The target is a bacterial metal-sulfur cluster assembly factor. The site is a patch of loops and helices, where hydrophobic side chains lie beside backbone groups available for hydrogen bonding. The binder is an antibody Fv, a pair of heavy and light variable domains.

Target sequence: MLTREVVVEALEDCYDPEIPVNIVDLGLVYDVRLDGTKVEVDFTLTAPGCGMAYVIRDDIHAKLSAIEGVSDVVVNIVWEPAWTPDRMSENARKALGFG

Starting design: VH: EVHLQQSGPELVKPGASVKMSCKTSGYFIELWVIHWMKQSHGKSLEWIGGIEIKNDGTTYNQKFKVRATLTVGRSSSTAYMDLRSLTSEDSAVYYCVRSIVFIGDFFDVWGAGTTVTVSS VL: DIVLTQSPGSLTVSLGQRATISCRASESLYAGGINYLHWYQQKPGQSPKLLIYRASHLFFGIPARFNGSGSGTDFALTINPVEADDVATYFCQQERKYPITFGGGTKLEIK

Antibody residues carry H: or L: for their chain, and target residues have no prefix. Numbering runs sequentially along each chain, not by an antibody scheme. Every structure and effect described here is a computed prediction, plausible but untested by experiment. Each variant is made from, and compared with, the best design so far, called the baseline.

The first variant, L:F59Y, is predicted to retain about the affinity of the baseline. In CDR-L2, L:Phe59 rests against Phe98. Tyrosine keeps that contact and also reaches Gly99, hydrogen bonding to its backbone. The new bond may only repay the cost of taking a hydroxyl out of water. The starting design remains the baseline.

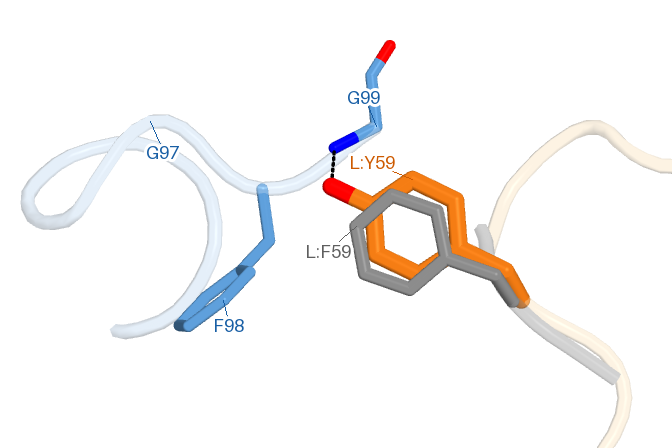
L:F59Y beside Gly97, Phe98 and Gly99, with the old side chain in gray, the new one in orange and target residues in blue. Only one of the repeated predictions is pictured each time, with dashes for its possible hydrogen bonds; a bond that most other predictions lack is treated as absent in the text.

H:Y27M/H:R98Y is expected to impair binding severely. H:Tyr27 in CDR-H1 only grazes Ala95, whereas H:Arg98 in CDR-H3 hydrogen bonds to the backbone of Leu96 and Gly97. The variant cannot be placed reliably on the target. Arginine suits backbone carbonyls well, so its loss is the likelier cause, though the swaps are not tested apart. Both are dropped.

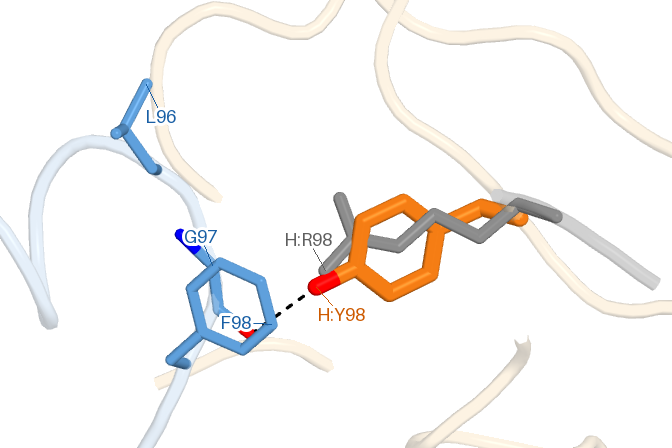
H:R98Y with Leu96, Gly97 and Phe98.

For H:F102I/H:D108H, the computed change in binding is a large decrease. Both positions belong to CDR-H3. H:Phe102 nestles among Ile19, Leu26, Thr46 and Leu96, with its backbone bonded to Thr46, while H:Asp108 lies against Phe98. No trustworthy arrangement emerges for the variant. Isoleucine may be too small to replace the ring, and histidine may add its own penalty. Neither is kept.

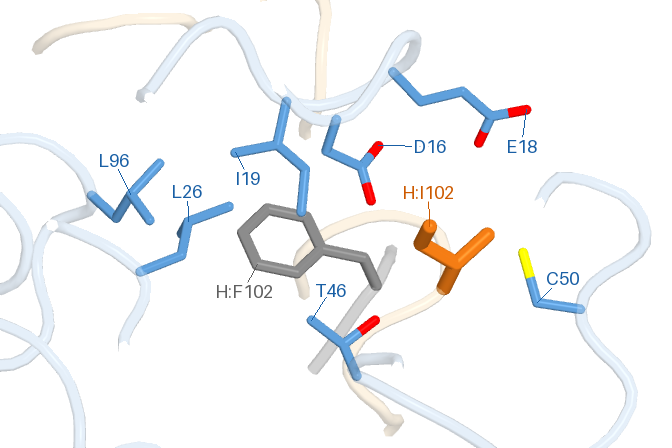
H:F102I among target residues including Ile19, Leu26, Thr46 and Leu96.

Under L:F60W, the interface is predicted to become stronger. Tryptophan at this CDR-L2 position touches the same residues as phenylalanine: Pro85, Asp86, Arg93 and Phe98. Elsewhere, H:Ile103 gains contact with Pro85 and Met88, and L:His57 forms a hydrogen bond to Asp86. The larger ring plausibly covers the patch more fully and helps its neighbors settle. This variant becomes the baseline.

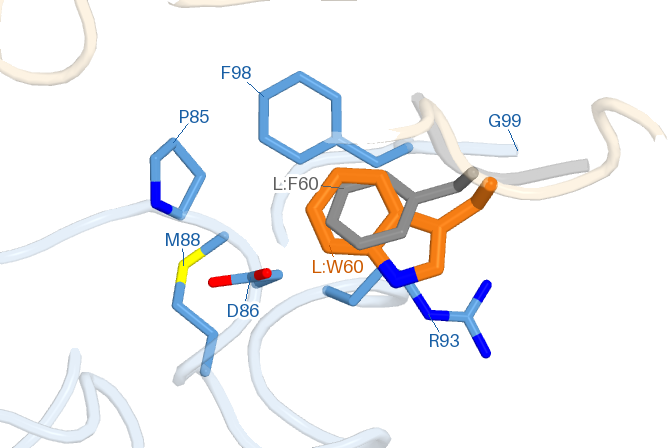
L:F60W with Pro85, Asp86, Met88, Arg93 and Phe98.

Modelled affinity after H:I100E/H:I103L is sharply reduced. In the baseline's CDR-H3, H:Ile100 sits against Leu96 and Phe98, and H:Ile103 meets Trp83, Pro85, Met88 and Phe98. The variant finds no dependable position on the target. Burying a glutamate against such oily partners is probably costly, although leucine's different branching could also spoil the fit. Both isoleucines stay.

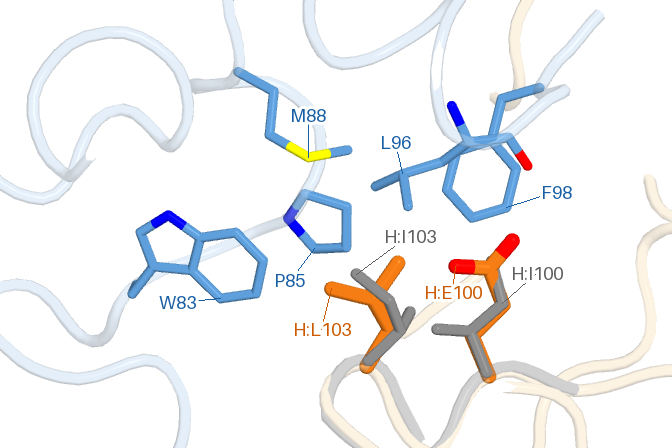
H:I100E/H:I103L laid onto the earlier design's pose, with Trp83, Pro85, Met88, Leu96 and Phe98.

The variant H:L31N/H:I100M is predicted to be affinity-reducing. In CDR-H1, asparagine trades the packing of H:Leu31 on Pro20 for a hydrogen bond to the Glu18 backbone, while H:Met100 still touches Leu96 and Phe98. Farther off, H:Phe102 loses Leu26, H:Ile103 loses Met88 and L:Trp60 loses Asp86. The polar bond seems poor compensation for looser packing, and the baseline stands.

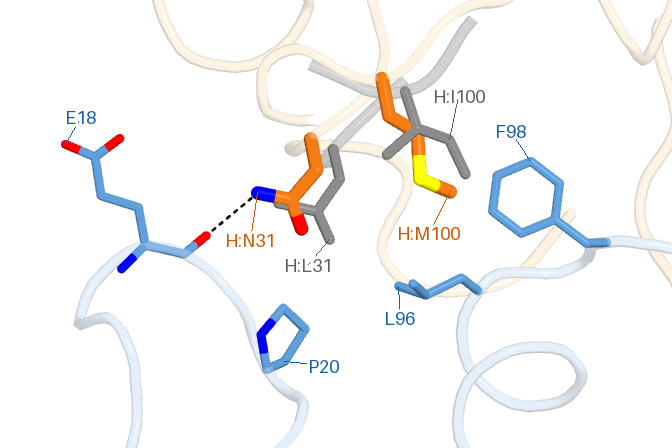
H:L31N/H:I100M with Glu18, Pro20, Leu96 and Phe98.

With H:V101T/H:F106M, predicted affinity improves over the baseline. Within CDR-H3, neither H:Val101 nor the threonine replacing it makes lasting contact with the target. H:Phe106 leans on Pro85, whereas H:Met106 meets Phe98. The gain comes even though H:Arg98 loses its bond to Gly97 and H:Ile103 parts from Met88. Flexible methionine may mold well to the aromatic ring, but threonine could also help through the loop's shape. Both swaps are carried forward.

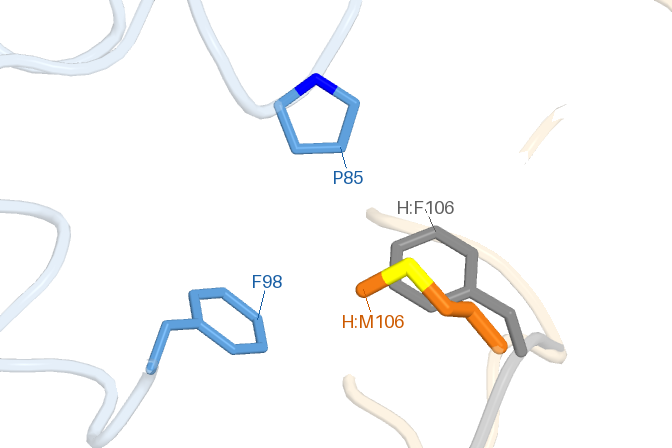
H:F106M with Pro85 and Phe98.

H:L31D/H:F102Q is a probable impairment, and a large one in the model. It removes the leucine that covers Pro20 and the phenylalanine now surrounded by Ile19, Leu26, Thr46, Trp83 and Leu96. No credible complex results, so the new contacts are unknown. Polar side chains are presumably a poor match for these largely nonpolar surfaces, and aspartate may also be repelled by Glu18. The pair is discarded.

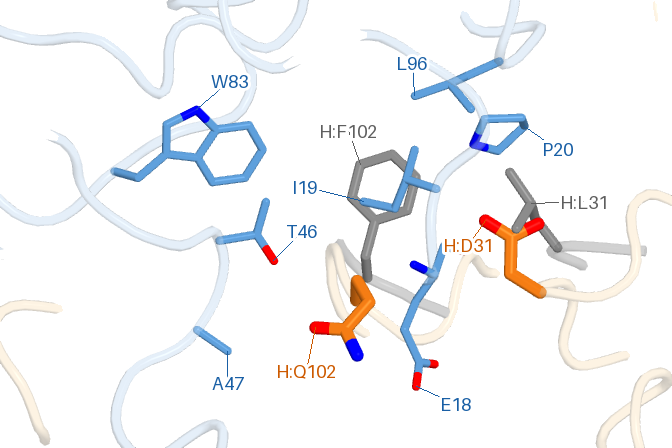
H:L31D/H:F102Q with Glu18, Ile19, Pro20, Thr46, Trp83 and Leu96.

H:I100R/L:F59Y brings a steep decrease in computed binding. H:Arg100 keeps isoleucine's contact with Phe98 but replaces its packing on Leu96 with a hydrogen bond to that residue's backbone. H:Arg98 switches from Leu96 to Gly97, H:Phe102 exchanges Leu26 for Phe98, and H:Leu31 leaves Pro20. L:Tyr59 again bonds to Gly99. Since that swap is about neutral alone in the starting design, suspicion falls on the long, charged arginine in a hydrophobic spot. The baseline is unchanged.

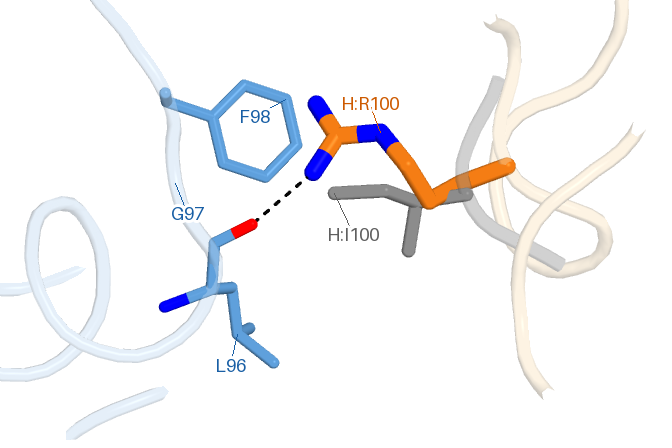
H:I100R with Leu96, Gly97 and Phe98.

Under L:K97S, the interface is expected to be neither clearly stronger nor weaker. This CDR-L3 position has no persistent target contact as either lysine or serine, so shortening it and removing its charge probably has little to act on. The lysine stays.

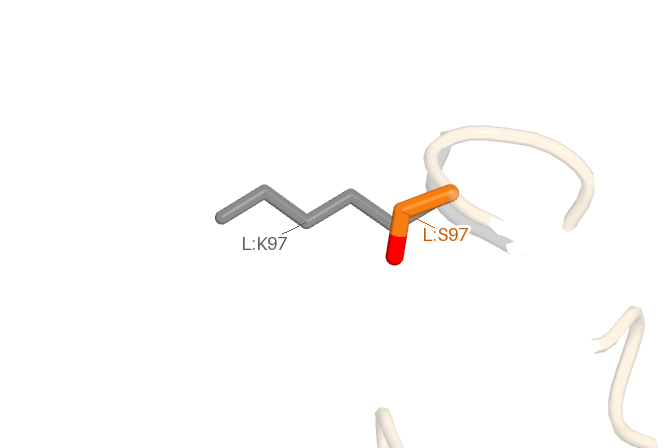
L:K97S, with no target residue close enough to be drawn.

Predicted affinity after L:Y53W/L:R54W is greatly reduced. The framework residue L:Tyr53 lies on Pro85 and hydrogen bonds to the Asp86 backbone, while L:Arg54 in CDR-L2 bonds to the Trp83 backbone. These bonds vanish, leaving L:Trp53 against Pro85 and L:Trp54 against Thr84 and Pro85. L:Trp60 also loses Asp86, though H:Val2 gains Gly97. Adjacent bulky rings may crowd this stretch while leaving its backbone unsatisfied. Neither is adopted.

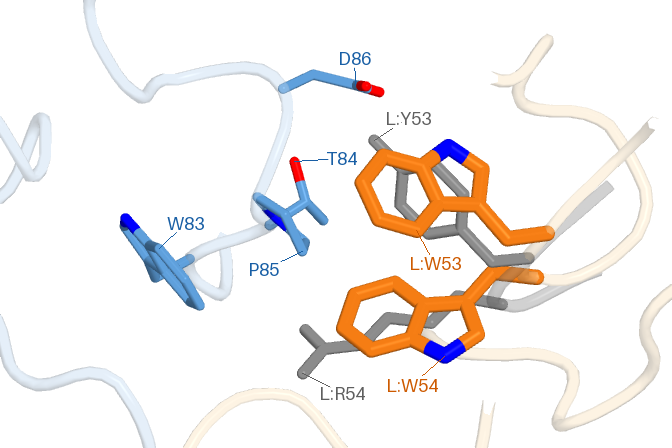
L:Y53W/L:R54W with Trp83, Thr84, Pro85 and Asp86.

H:D108K falls in the affinity-reducing class, according to the prediction. Aspartate rests on Phe98, but lysine merely brushes Gly97. H:Ile103 also comes away from Trp83 and Pro85, while H:Val2 picks up Gly97 and H:Phe28 picks up Val21. The longer, oppositely charged side chain may disturb how CDR-H3 sits, perhaps by repelling H:Arg98. The baseline keeps its aspartate.

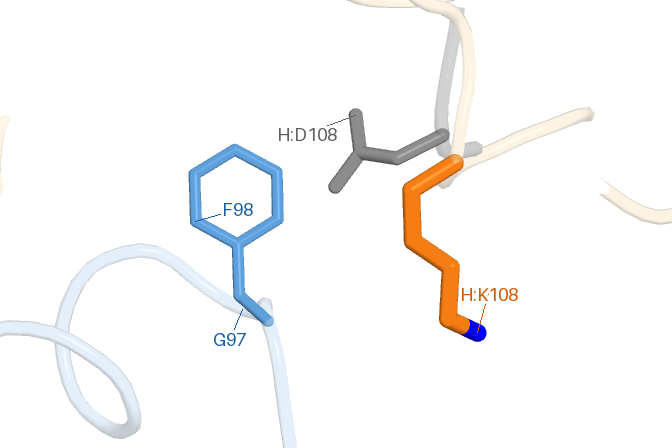
H:D108K with Gly97 and Phe98.

With H:D108W/L:R54W, modelled affinity is far below that of the baseline. Locally, the swaps look productive. H:Trp108 keeps Phe98 and adds a bond to the Gly97 backbone, and L:Trp54 trades arginine's hydrogen bond for packing along Trp83, Thr84 and Pro85. However, H:Ile100 and H:Met106 both lose Phe98, and L:His57 no longer bonds to Asp86. The large rings appear to win contacts at the expense of other residues, and both are dropped.

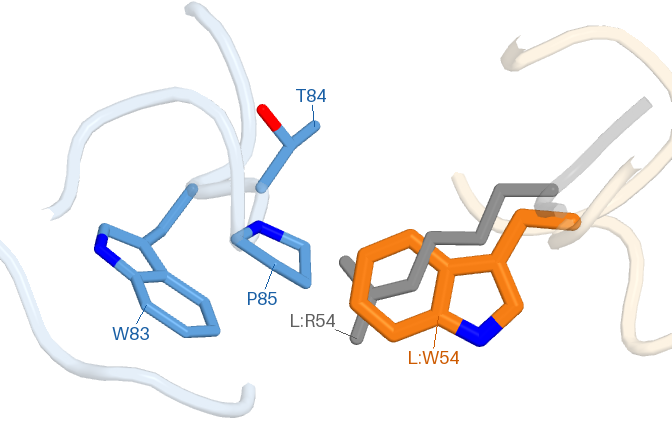
L:R54W with Trp83, Thr84 and Pro85.

H:F28N/L:W60F is expected to impair binding. In CDR-H1, H:Phe28 spans Pro20, Ala95 and Leu96, whereas asparagine offers only a hydrogen bond to the Ala95 backbone. L:Phe60 keeps tryptophan's partners but undoes an earlier favorable swap. Both changes may cost nonpolar coverage, which renewed contacts from H:Val2 and H:Arg98 to Gly97 apparently cannot offset. The baseline holds.

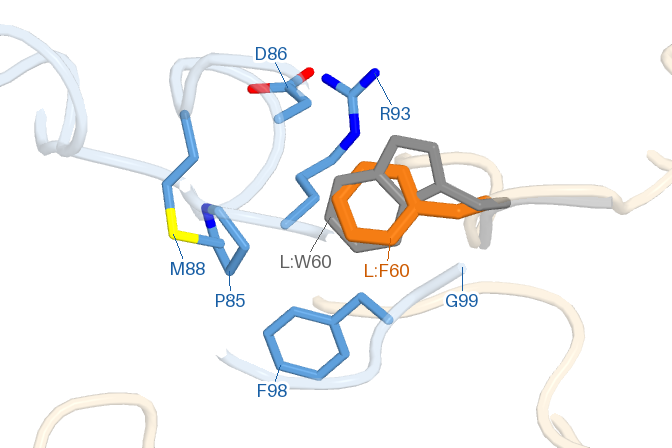
L:W60F with Pro85, Asp86, Met88, Arg93 and Phe98.

For H:I100V, the computed change in binding is essentially none. Valine, one carbon smaller, keeps Phe98 but no longer reaches Leu96, while H:Val2 and H:Arg98 regain Gly97. The position seems to tolerate trimming when the side chain remains branched and nonpolar. With no clear gain, isoleucine stays.

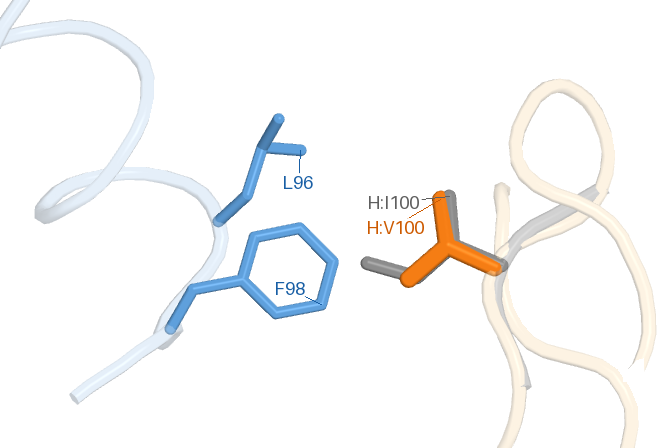
H:I100V with Leu96 and Phe98.

Under H:Y27R/L:R54L, the modelled interface becomes stronger. H:Arg27 only skims Ala95, as tyrosine does. L:Leu54 gives up the bond to the Trp83 backbone and settles against Thr84. H:Val2 and H:Arg98 recover Gly97 and H:Ile103 recovers Met88, while L:His57 loses Thr84 and its bond to Asp86, and L:Trp60 loses Asp86. Leucine may supply packing without tryptophan's bulk, but these mixed changes do not clearly explain the gain, and neither swap can be credited alone. Both enter the baseline.

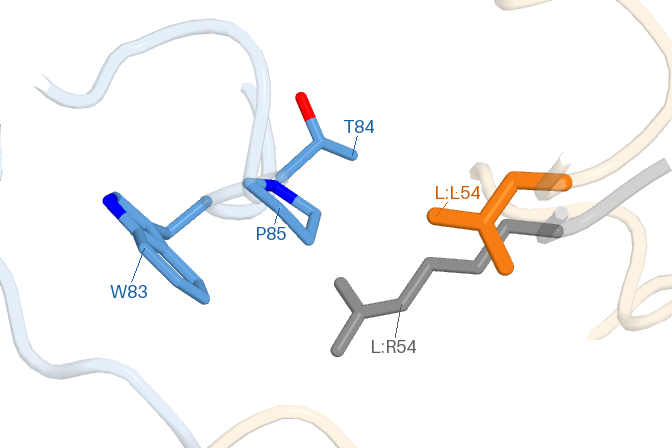
L:R54L with Trp83, Thr84 and Pro85.

That variant is the best design overall. It combines L:F60W, H:V101T/H:F106M and H:Y27R/L:R54L, has a confidently modelled interface, and is predicted to bind far better than the starting design.

Final design: VH: EVHLQQSGPELVKPGASVKMSCKTSGRFIELWVIHWMKQSHGKSLEWIGGIEIKNDGTTYNQKFKVRATLTVGRSSSTAYMDLRSLTSEDSAVYYCVRSITFIGDMFDVWGAGTTVTVSS VL: DIVLTQSPGSLTVSLGQRATISCRASESLYAGGINYLHWYQQKPGQSPKLLIYLASHLFWGIPARFNGSGSGTDFALTINPVEADDVATYFCQQERKYPITFGGGTKLEIK

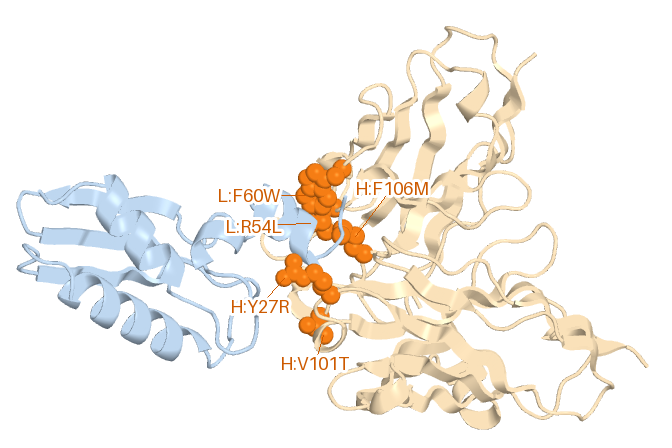
The whole final complex, with the target in pale blue, the binder in pale orange and side chains that differ from the start as orange spheres.

For this target, the predictions favor well-fitted hydrophobic packing, led by CDR-H3. H:Phe102 supplies an aromatic ring among Ile19, Leu26, Thr46, Trp83 and Leu96. Medium-sized nonpolar side chains gather around Phe98: isoleucine or valine at H:100, isoleucine at H:103 and methionine at H:106, the last introduced together with H:Thr101. In CDR-H1, H:Phe28 and H:Leu31 cover Pro20. On the light chain, tryptophan is preferred to phenylalanine at L:60, either phenylalanine or tyrosine serves at L:59, and leucine suits L:54, at least alongside H:Arg27.

The favored polar groups mostly address the target's backbone, with H:Arg98 bonding to Leu96 and Gly97 and L:Tyr53 to Asp86. At H:108, the short aspartate fares better than lysine.

The predictions argue against charged or polar replacements at the hydrophobic contacts H:28, H:31, H:100 and H:102, and against tryptophans at L:53, L:54 and H:108, although all of that evidence comes from paired swaps. An added hydrogen bond is no sure gain on this surface, and the favored designs keep the packing around Pro20, Pro85, Leu96 and Phe98 in place.